A binder at this site has to cover exposed hydrophobic side chains while accommodating the charged residues around them. The target is a GNAT family acetyltransferase from Eubacteriales, and the site spans a helix near the start of its sequence and a neighboring surface of loops and strands. The starting design was a 65-residue minibinder with three helices.

Target sequence: MKHHGYTQPIHNFIEIQKKRQAERRLPFGTGGVMDKQLTIRDFHLGDREEFIRMQVDFYSSTATLHGLSPQQSREIFDQTVRINPYARGLILESGGEIVGYAHLSFTHSNEVCGMVLLIEELYLKPEHQGKGFGSQVFDWLFEEYRGKVKRFRLEVTKVNDGAIRLYKRRGFEELDYLQMVWDDK

Starting binder sequence: MSDSNDENSITDEEREEILELIRKEKGEDLEDARQLWRETLMVLMANGLHKDAEQMMRLANKMLD

Predicted structure:
């Protein structure tokens, strides 16, 4: 099937980027009153060992249905530390320290006529929970992907009541489909 | 541009302009160049340009290594 969706959005993107590069300005300095502000950044190779420890801990909790080996975690990191249009790994920092991570995937859905962002994992170290960082991650994601994705999705285990309450407060609703899987052996 | 094109393909001119933008960004900061590549691939994917996105992904990883 052909449709008349030209490369006009690509042309517009290019022109926007040309303007940004031509009009690049020095950043303003801001007063340091954002002591609890989360900094969110992409994976760097130096994050590998810290990420593995965090992801293994995530999979040892009630947030998941099964555990994860350090070797599996290393493979996941190596798949996402490079440019990958299907997945994105994010490090969460506060005060120059890593406090957690988020792992995202992207797919298309005909139901929403566009891109869907699946929040695969959202992890905060135990000592950094209950400080509003989870909400800041959602705020960042909603702004980062404004106009770029049509739906945010996540999966949560039925026993993870704390996470379910957080997601409902953020406006998530249960999706009324039964998920079924078939794994290639 | 009155031709009926394959609407799933960027033009050679668009490709070269994207590459020039990325080269300029890489000269400034590698992280900014990685971000520009990520944004480029997202725009391509969002507009159904999957063959172009796959080609550009391979180029991005080669260029940023």
């Amino acid at each position: 099937m052909k449709h008349h969706g030209y490369t006009q959005p690509i042309h517009n993107f290019i022109e926007i980027q040309k303007k940004r590069q031509a009009e690049r300005r020095l950043p303003f300095g801001t007063g340091g009153v954002m002591d609890k502000q989360l900094t969110i950044r992409d994976f760097h190779l130096g994050d590998r060992e810290e990420f593995i420890r965090m992801q293994v801990d995530f999979y040892s909790s009630t947030a998941t249905l099964h555990g994860l080996s350090p070797q599996q975690s290393r493979e996941i990191f190596d798949q996402t530390v490079r440019i990958n249009p299907y997945a994105r790994g994010l490090i969460l920092e506060s005060g120059g320290e890593i406090v957690g991570y988020a792992h995202l995937s992207f797919t298309h859905s005909n139901e929403v006529c566009g891109m869907v962002l699946l929040i695969e994992e959202l992890y905060l170290k135990p000592e950094h929970q209950g400080k509003g960082f989870g909400s800041q991650v959602f705020d960042w994601l909603f702004e980062e992907y404004r106009g770029k994705v049509k739906r945010f999705r996540l999966e949560v285990t039925k026993v993870n009541d704390g996470a379910i309450r957080l997601y409902k407060r953020r406006g998530f609703e249960e999706l009324d489909y039964l998920q079924m899987v078939w794994d290639d052996k | 541009m009155s031709d009926s094109n394959d609407e799933n393909s960027i033009t050679d001119e668009e490709r070269e302009e994207i590459l020039e933008l990325i080269r300029k960004e890489k000269g400034e900061d590698l992280e900014d160049a990685r971000q520009l590549w990520r944004e480029t691939l997202m725009v391509l994917m969002a507009n159904g340009l999957h063959k172009d996105a796959e080609q550009m992904m391979r180029l991005a990883n080669k260029m940023l290594d």

Structures and outcomes here were computed, not measured, with each effect resting on how a structure prediction model scored the interface. Each step made one substitution in the parent sequence, meaning the best design up to that point.

The first step put glutamine in place of Leu21 in binder helix 1, and computed binding went down. The leucine had lain against Ile14, Gln17, Lys18 and Gln21 of the target helix, with a backbone hydrogen bond to that Gln21. The model could not place the variant reliably, but a polar amide is probably a poor replacement for leucine on this surface.

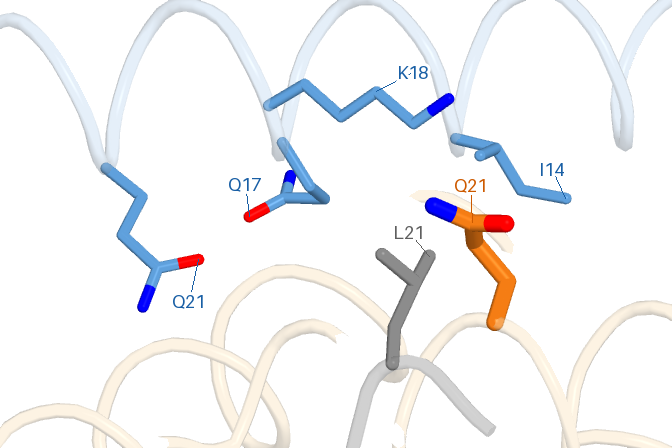
Glutamine (orange) in place of binder Leu21 (gray), with target Ile14, Gln17, Lys18 and Gln21 in blue. Only one of the repeated predictions is pictured each time, with dashes for its possible hydrogen bonds; the description keeps to bonds found in a majority of the models.

Isoleucine in place of Asn61, in helix 3, scored below the parent sequence. The asparagine had formed a hydrogen bond to the backbone of target Ile83. An isoleucine side chain cannot make that bond, which may explain the result, although the variant's binding mode was uncertain.

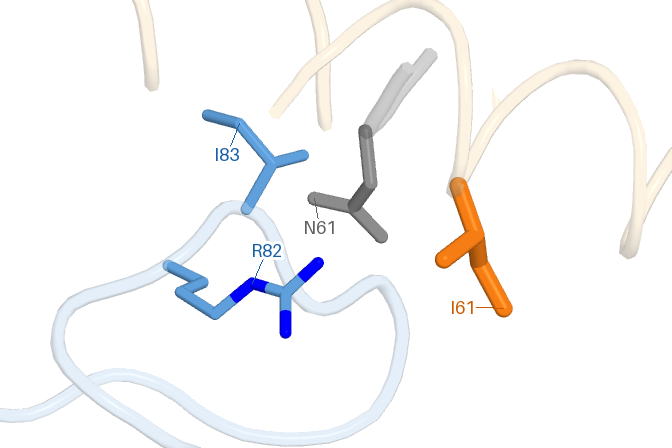
Isoleucine in place of binder Asn61, beside target Arg82 and Ile83.

Asparagine in place of Glu14, in helix 1, was disfavored by the calculation. The glutamate had hydrogen bonded to target Thr7 and rested against both Thr7 and Ile14. No dependable complex emerged, so it is only an inference that the shorter, neutral side chain could not maintain those contacts.

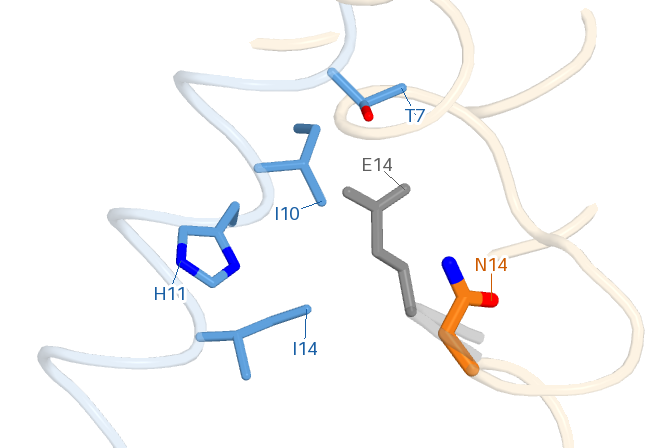
Asparagine in place of binder Glu14, overlaid on the parent's pose near target Thr7, Ile10, His11 and Ile14.

With phenylalanine in place of Leu21, the design was less likely to bind, by the model. Its position against the target helix was again unresolved. Since both a polar residue and a larger aromatic one did worse, the space between target Ile14 and Gln21 seems to suit leucine's shape as well as its hydrophobicity.

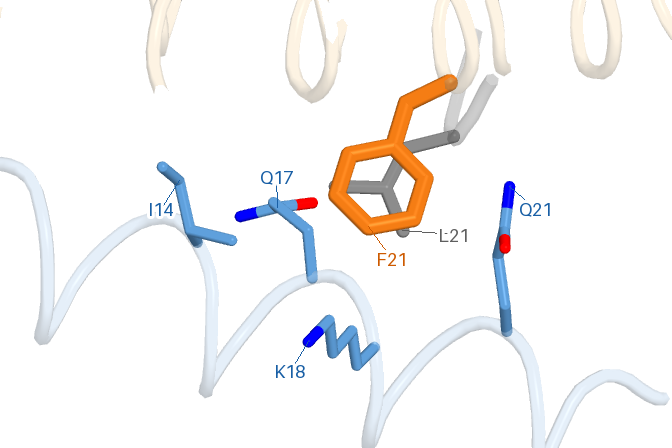
Phenylalanine in place of binder Leu21, with target Ile14, Gln17, Lys18 and Gln21.

Lysine in place of Arg38, in helix 2, was inferior by the score. The arginine had made a salt bridge with target Asp42 and lain against target Arg88 despite their like charges. Lysine kept the charge, yet gave no trustworthy docking. This suggests that arginine's reach or its flat guanidinium group mattered too.

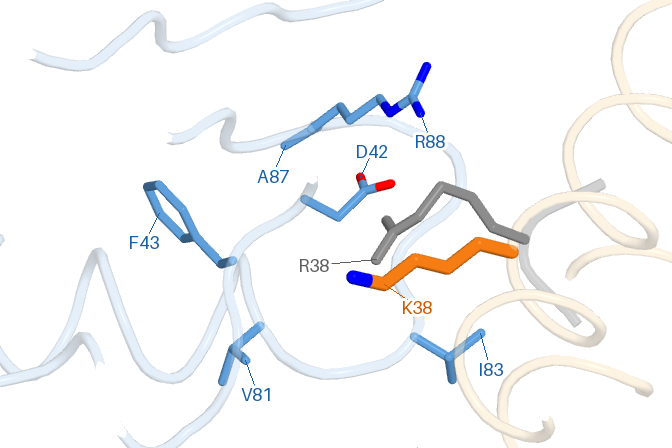
Lysine in place of binder Arg38, among target residues including Asp42, Ile83 and Arg88.

Computed binding fell with glutamine in place of Ile10, in the loop before binder helix 1. That isoleucine had touched the target's own Ile10. The variant's contacts could not be established, but giving up a nonpolar pairing is a plausible cause.

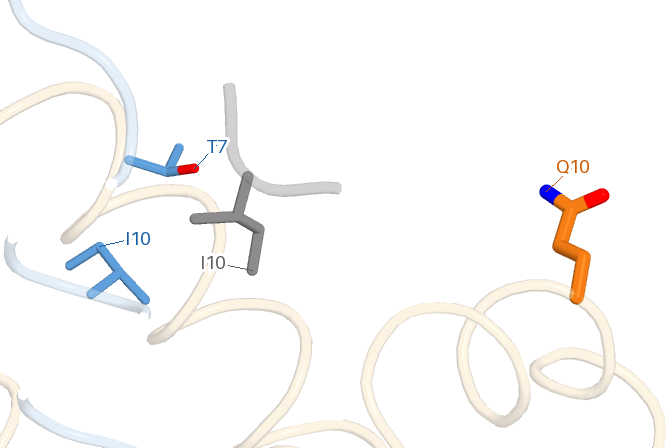
Glutamine in place of binder Ile10, overlaid on the parent's pose beside target Thr7 and Ile10.

Proline in place of Arg38 scored below the parent sequence, and the model settled on no clear arrangement. Proline cannot form the salt bridge to target Asp42. It also lacks a backbone amide hydrogen, so it may have distorted the middle of helix 2.

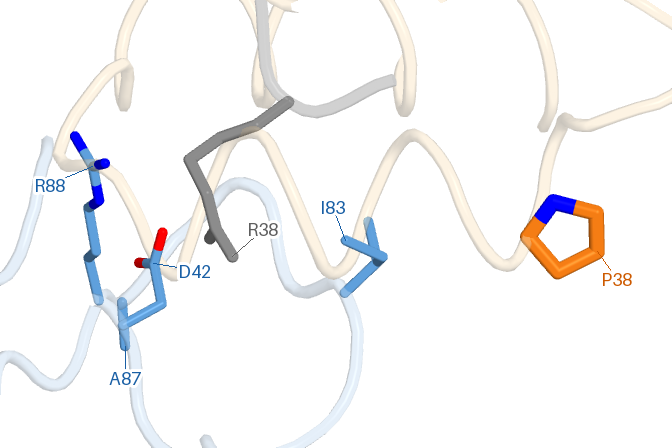
Proline in place of binder Arg38, overlaid on the parent's pose with target Asp42, Ile83, Ala87 and Arg88.

Threonine in place of Val43, in helix 2, was disfavored by the calculation. The valine had sat against target Ile10 and Phe13. Threonine has almost the same shape, with a hydroxyl replacing a methyl group. Its placement was unreliable, but the cost of burying that hydroxyl on a nonpolar patch would fit the outcome.

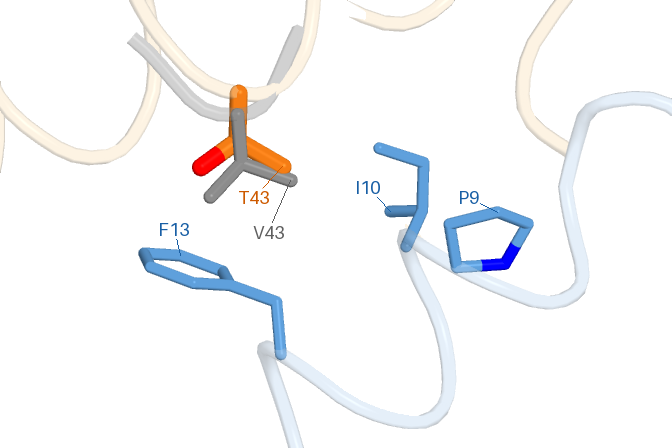
Threonine in place of binder Val43, near target Pro9, Ile10 and Phe13.

Valine in place of Glu39, also in helix 2, made the design less likely to bind, by the model. The glutamate had both contacted target Phe13 and paired with target Arg20. The variant had no well-defined pose. Valine is short, uncharged and less comfortable in a helix, and any of these properties could have contributed.

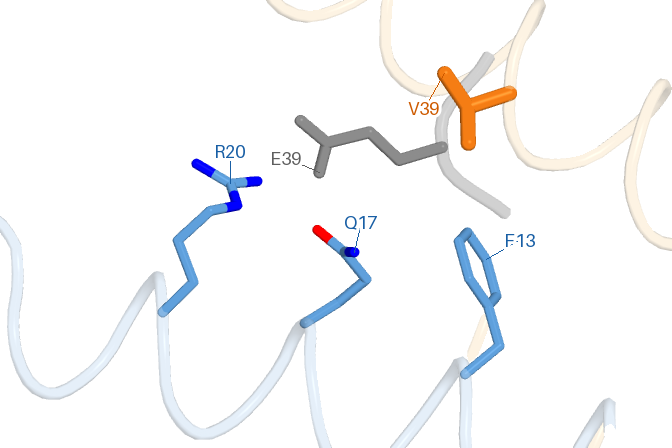
Valine in place of binder Glu39, with target Phe13, Gln17 and Arg20.

With leucine in place of Trp37, in helix 2, computed binding went up sharply. The tryptophan had made no consistent contact with the target, whereas leucine settled against target Ile83. Further along the helix, binder Met45 and Ala46 gained contacts with target Met115. Meanwhile, binder Glu14 stopped packing against target Thr7, and binder Gln35 lost its hydrogen bond to target Arg88. Removing the bulky indole probably let helix 2 seat better, outweighing those losses. Leu37 was carried forward into the parent sequence.

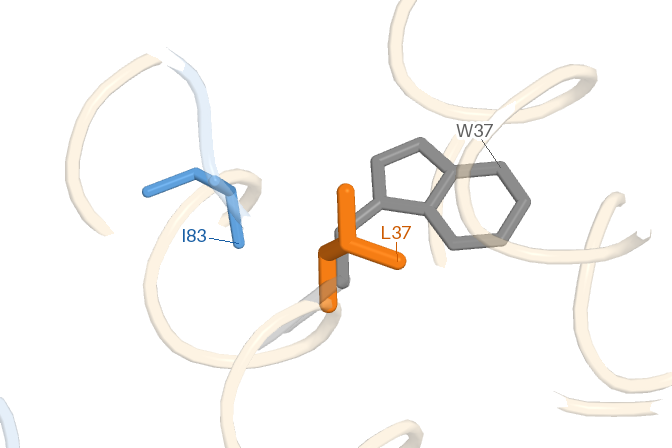
Leucine in place of binder Trp37, next to target Ile83.

Glutamine in place of Leu37 scored far below the new parent sequence. Where leucine had met target Ile83, the model now offered no reliable complex. Taken with the tryptophan result, this suggests that the position calls for a side chain that is both nonpolar and moderate in size.

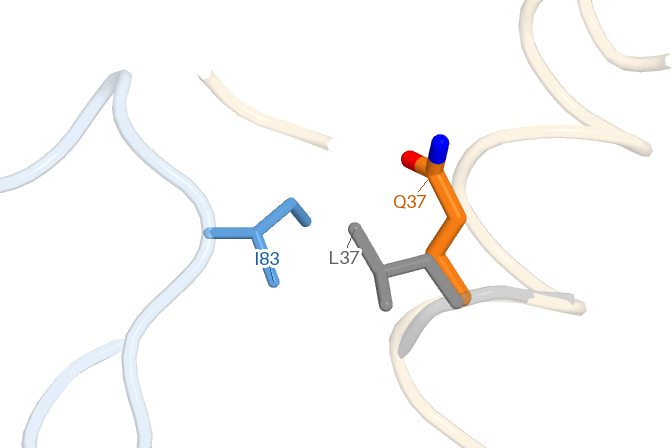
Glutamine in place of binder Leu37, next to target Ile83.

Alanine in place of Met57, in helix 3, was far superior by the score. In the parent sequence, the methionine had rested on target Asn84, while alanine only grazed target Ile83, Asn84 and Pro85. The new contacts appeared a turn away, where binder Ala53 met target Pro85 and binder Glu54 met target Tyr86. A reasonable reading is that the long methionine had held helix 3 away from this loop, so a residue can touch the target and still hinder its neighbors. Ala57 joined Leu37 in the parent sequence.

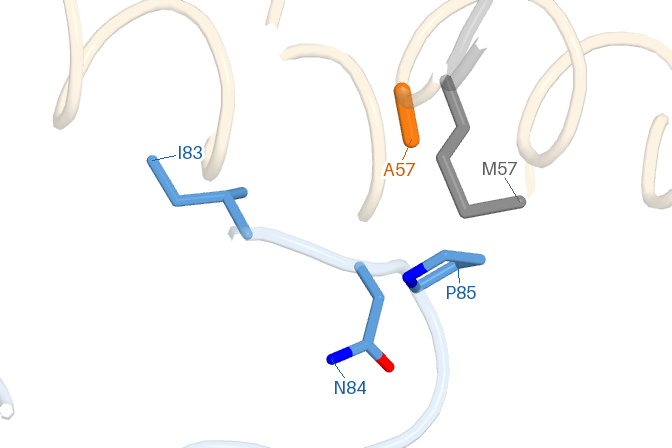
Alanine in place of binder Met57, facing target Ile83, Asn84 and Pro85.

Lysine in place of Glu13, in helix 1, left computed binding about the same. Neither residue made a lasting contact with the target. A close approach of like charges between binder Glu17 and target Glu15 disappeared without clear benefit, and the substitution was not kept.

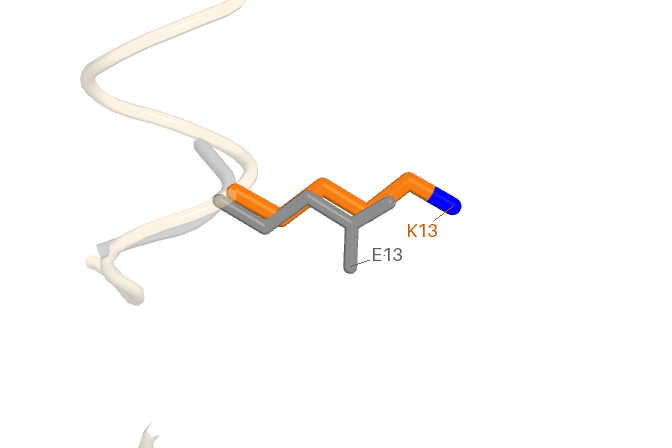
Lysine in place of binder Glu13, with no target residue close enough to be drawn.

Glutamate in place of Arg58, in helix 3, scored about level with the parent sequence and was not adopted. Although adjacent to binder Ala57, this position engaged the target with neither side chain, which probably explains why reversing its charge mattered so little.

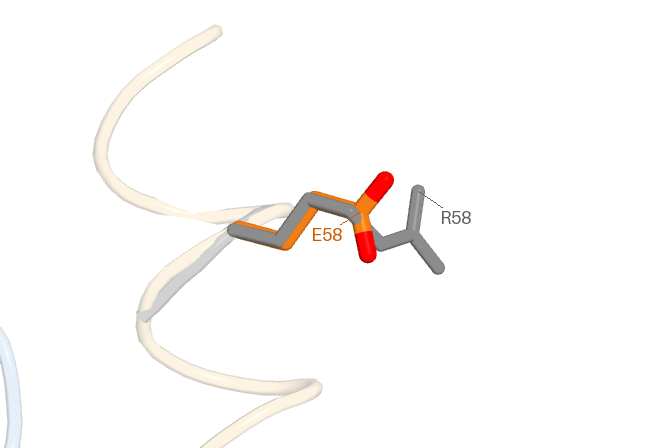
Glutamate in place of binder Arg58, with no target residue near enough to show.

Tyrosine in place of Arg38 was disfavored by the calculation. The ring still lay against target Asp42, Ile83 and Arg88, but the salt bridge to Asp42 was gone. So were the salt bridges from binder Glu39 to target Lys148 and from binder Asp65 to target Arg82. Binder Gln35 regained its hydrogen bond to target Arg88, and binder Met42 reached target Lys148, apparently without making up the difference. Together with lysine and proline, tyrosine suggests that this position benefits from arginine's combination of charge and geometry.

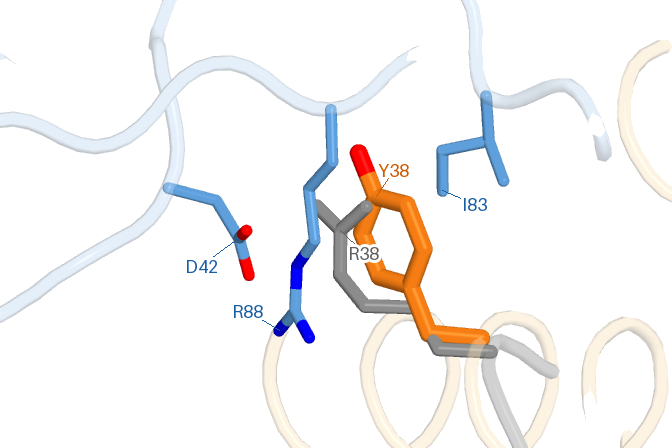
Tyrosine in place of binder Arg38, with target Asp42, Ile83 and Arg88.

Glutamine in place of Glu54, in helix 3, was inferior by the score. Both side chains lay against target Tyr86 and hydrogen bonded to it, so the contacts do not explain the drop.

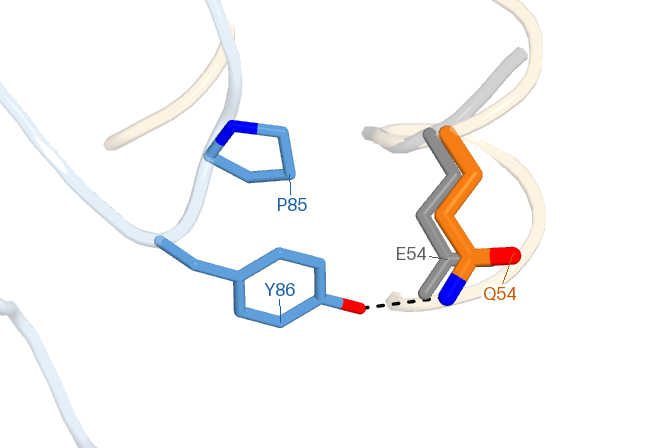
Glutamine in place of binder Glu54, beside target Pro85 and Tyr86.

With aspartate in place of Glu28, in helix 1, the design was about as likely to bind, by the model. The shorter side chain gave up glutamate's contact with target Arg24, and binder Glu17 was no longer close to target Glu15. The Arg24 contact seems to have been dispensable, and the parent sequence stayed as it was.

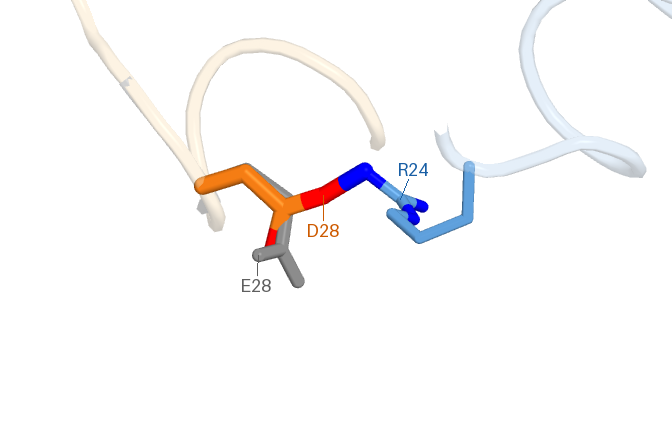
Aspartate in place of binder Glu28, near target Arg24.

Histidine in place of Glu7, in the binder's opening loop, was neither favored nor disfavored to any clear degree. Neither side chain held a contact with the target, and the substitution was not retained.

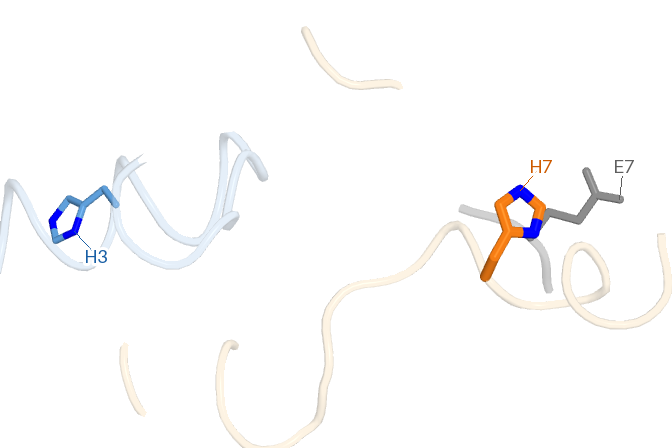
Histidine in place of binder Glu7, with target His3.

The best design overall carried leucine in place of Trp37 and alanine in place of Met57. It scored far above the starting design, and its interface was predicted with confidence.

Final binder sequence: MSDSNDENSITDEEREEILELIRKEKGEDLEDARQLLRETLMVLMANGLHKDAEQMARLANKMLD

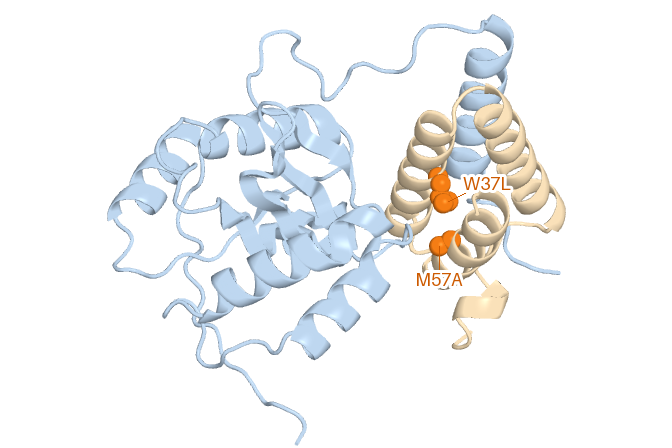
The final complex, with the target in pale blue, the binder in pale orange and the substituted Leu37 and Ala57 side chains as orange spheres.

Against this target, the predictions favor closely fitted nonpolar side chains on two surfaces. Binder Ile10, Leu21 and Val43 covered the target helix around its Ile10, Phe13 and Ile14. At the target loop from Ile83 to Tyr86, the model preferred a medium aliphatic residue at binder position 37 and a small one at 57, which appeared to let neighboring residues close in.

Among the binder's polar residues, the predictions favor keeping Arg38 for target Asp42, Glu39 for target Arg20 and Lys148, Glu54 for target Tyr86, and Asn61 for the backbone of target Ile83. Glutamate was also preferred to asparagine at binder position 14, though this was tested only in the starting design. Binder positions 7, 13, 28 and 58 each tolerated the one substitution tried. The calculations argue against polar groups at the hydrophobic contacts, aromatic bulk at 21 or 37, a long side chain at 57, and replacing the charged residues at 38 and 54 even with close chemical relatives.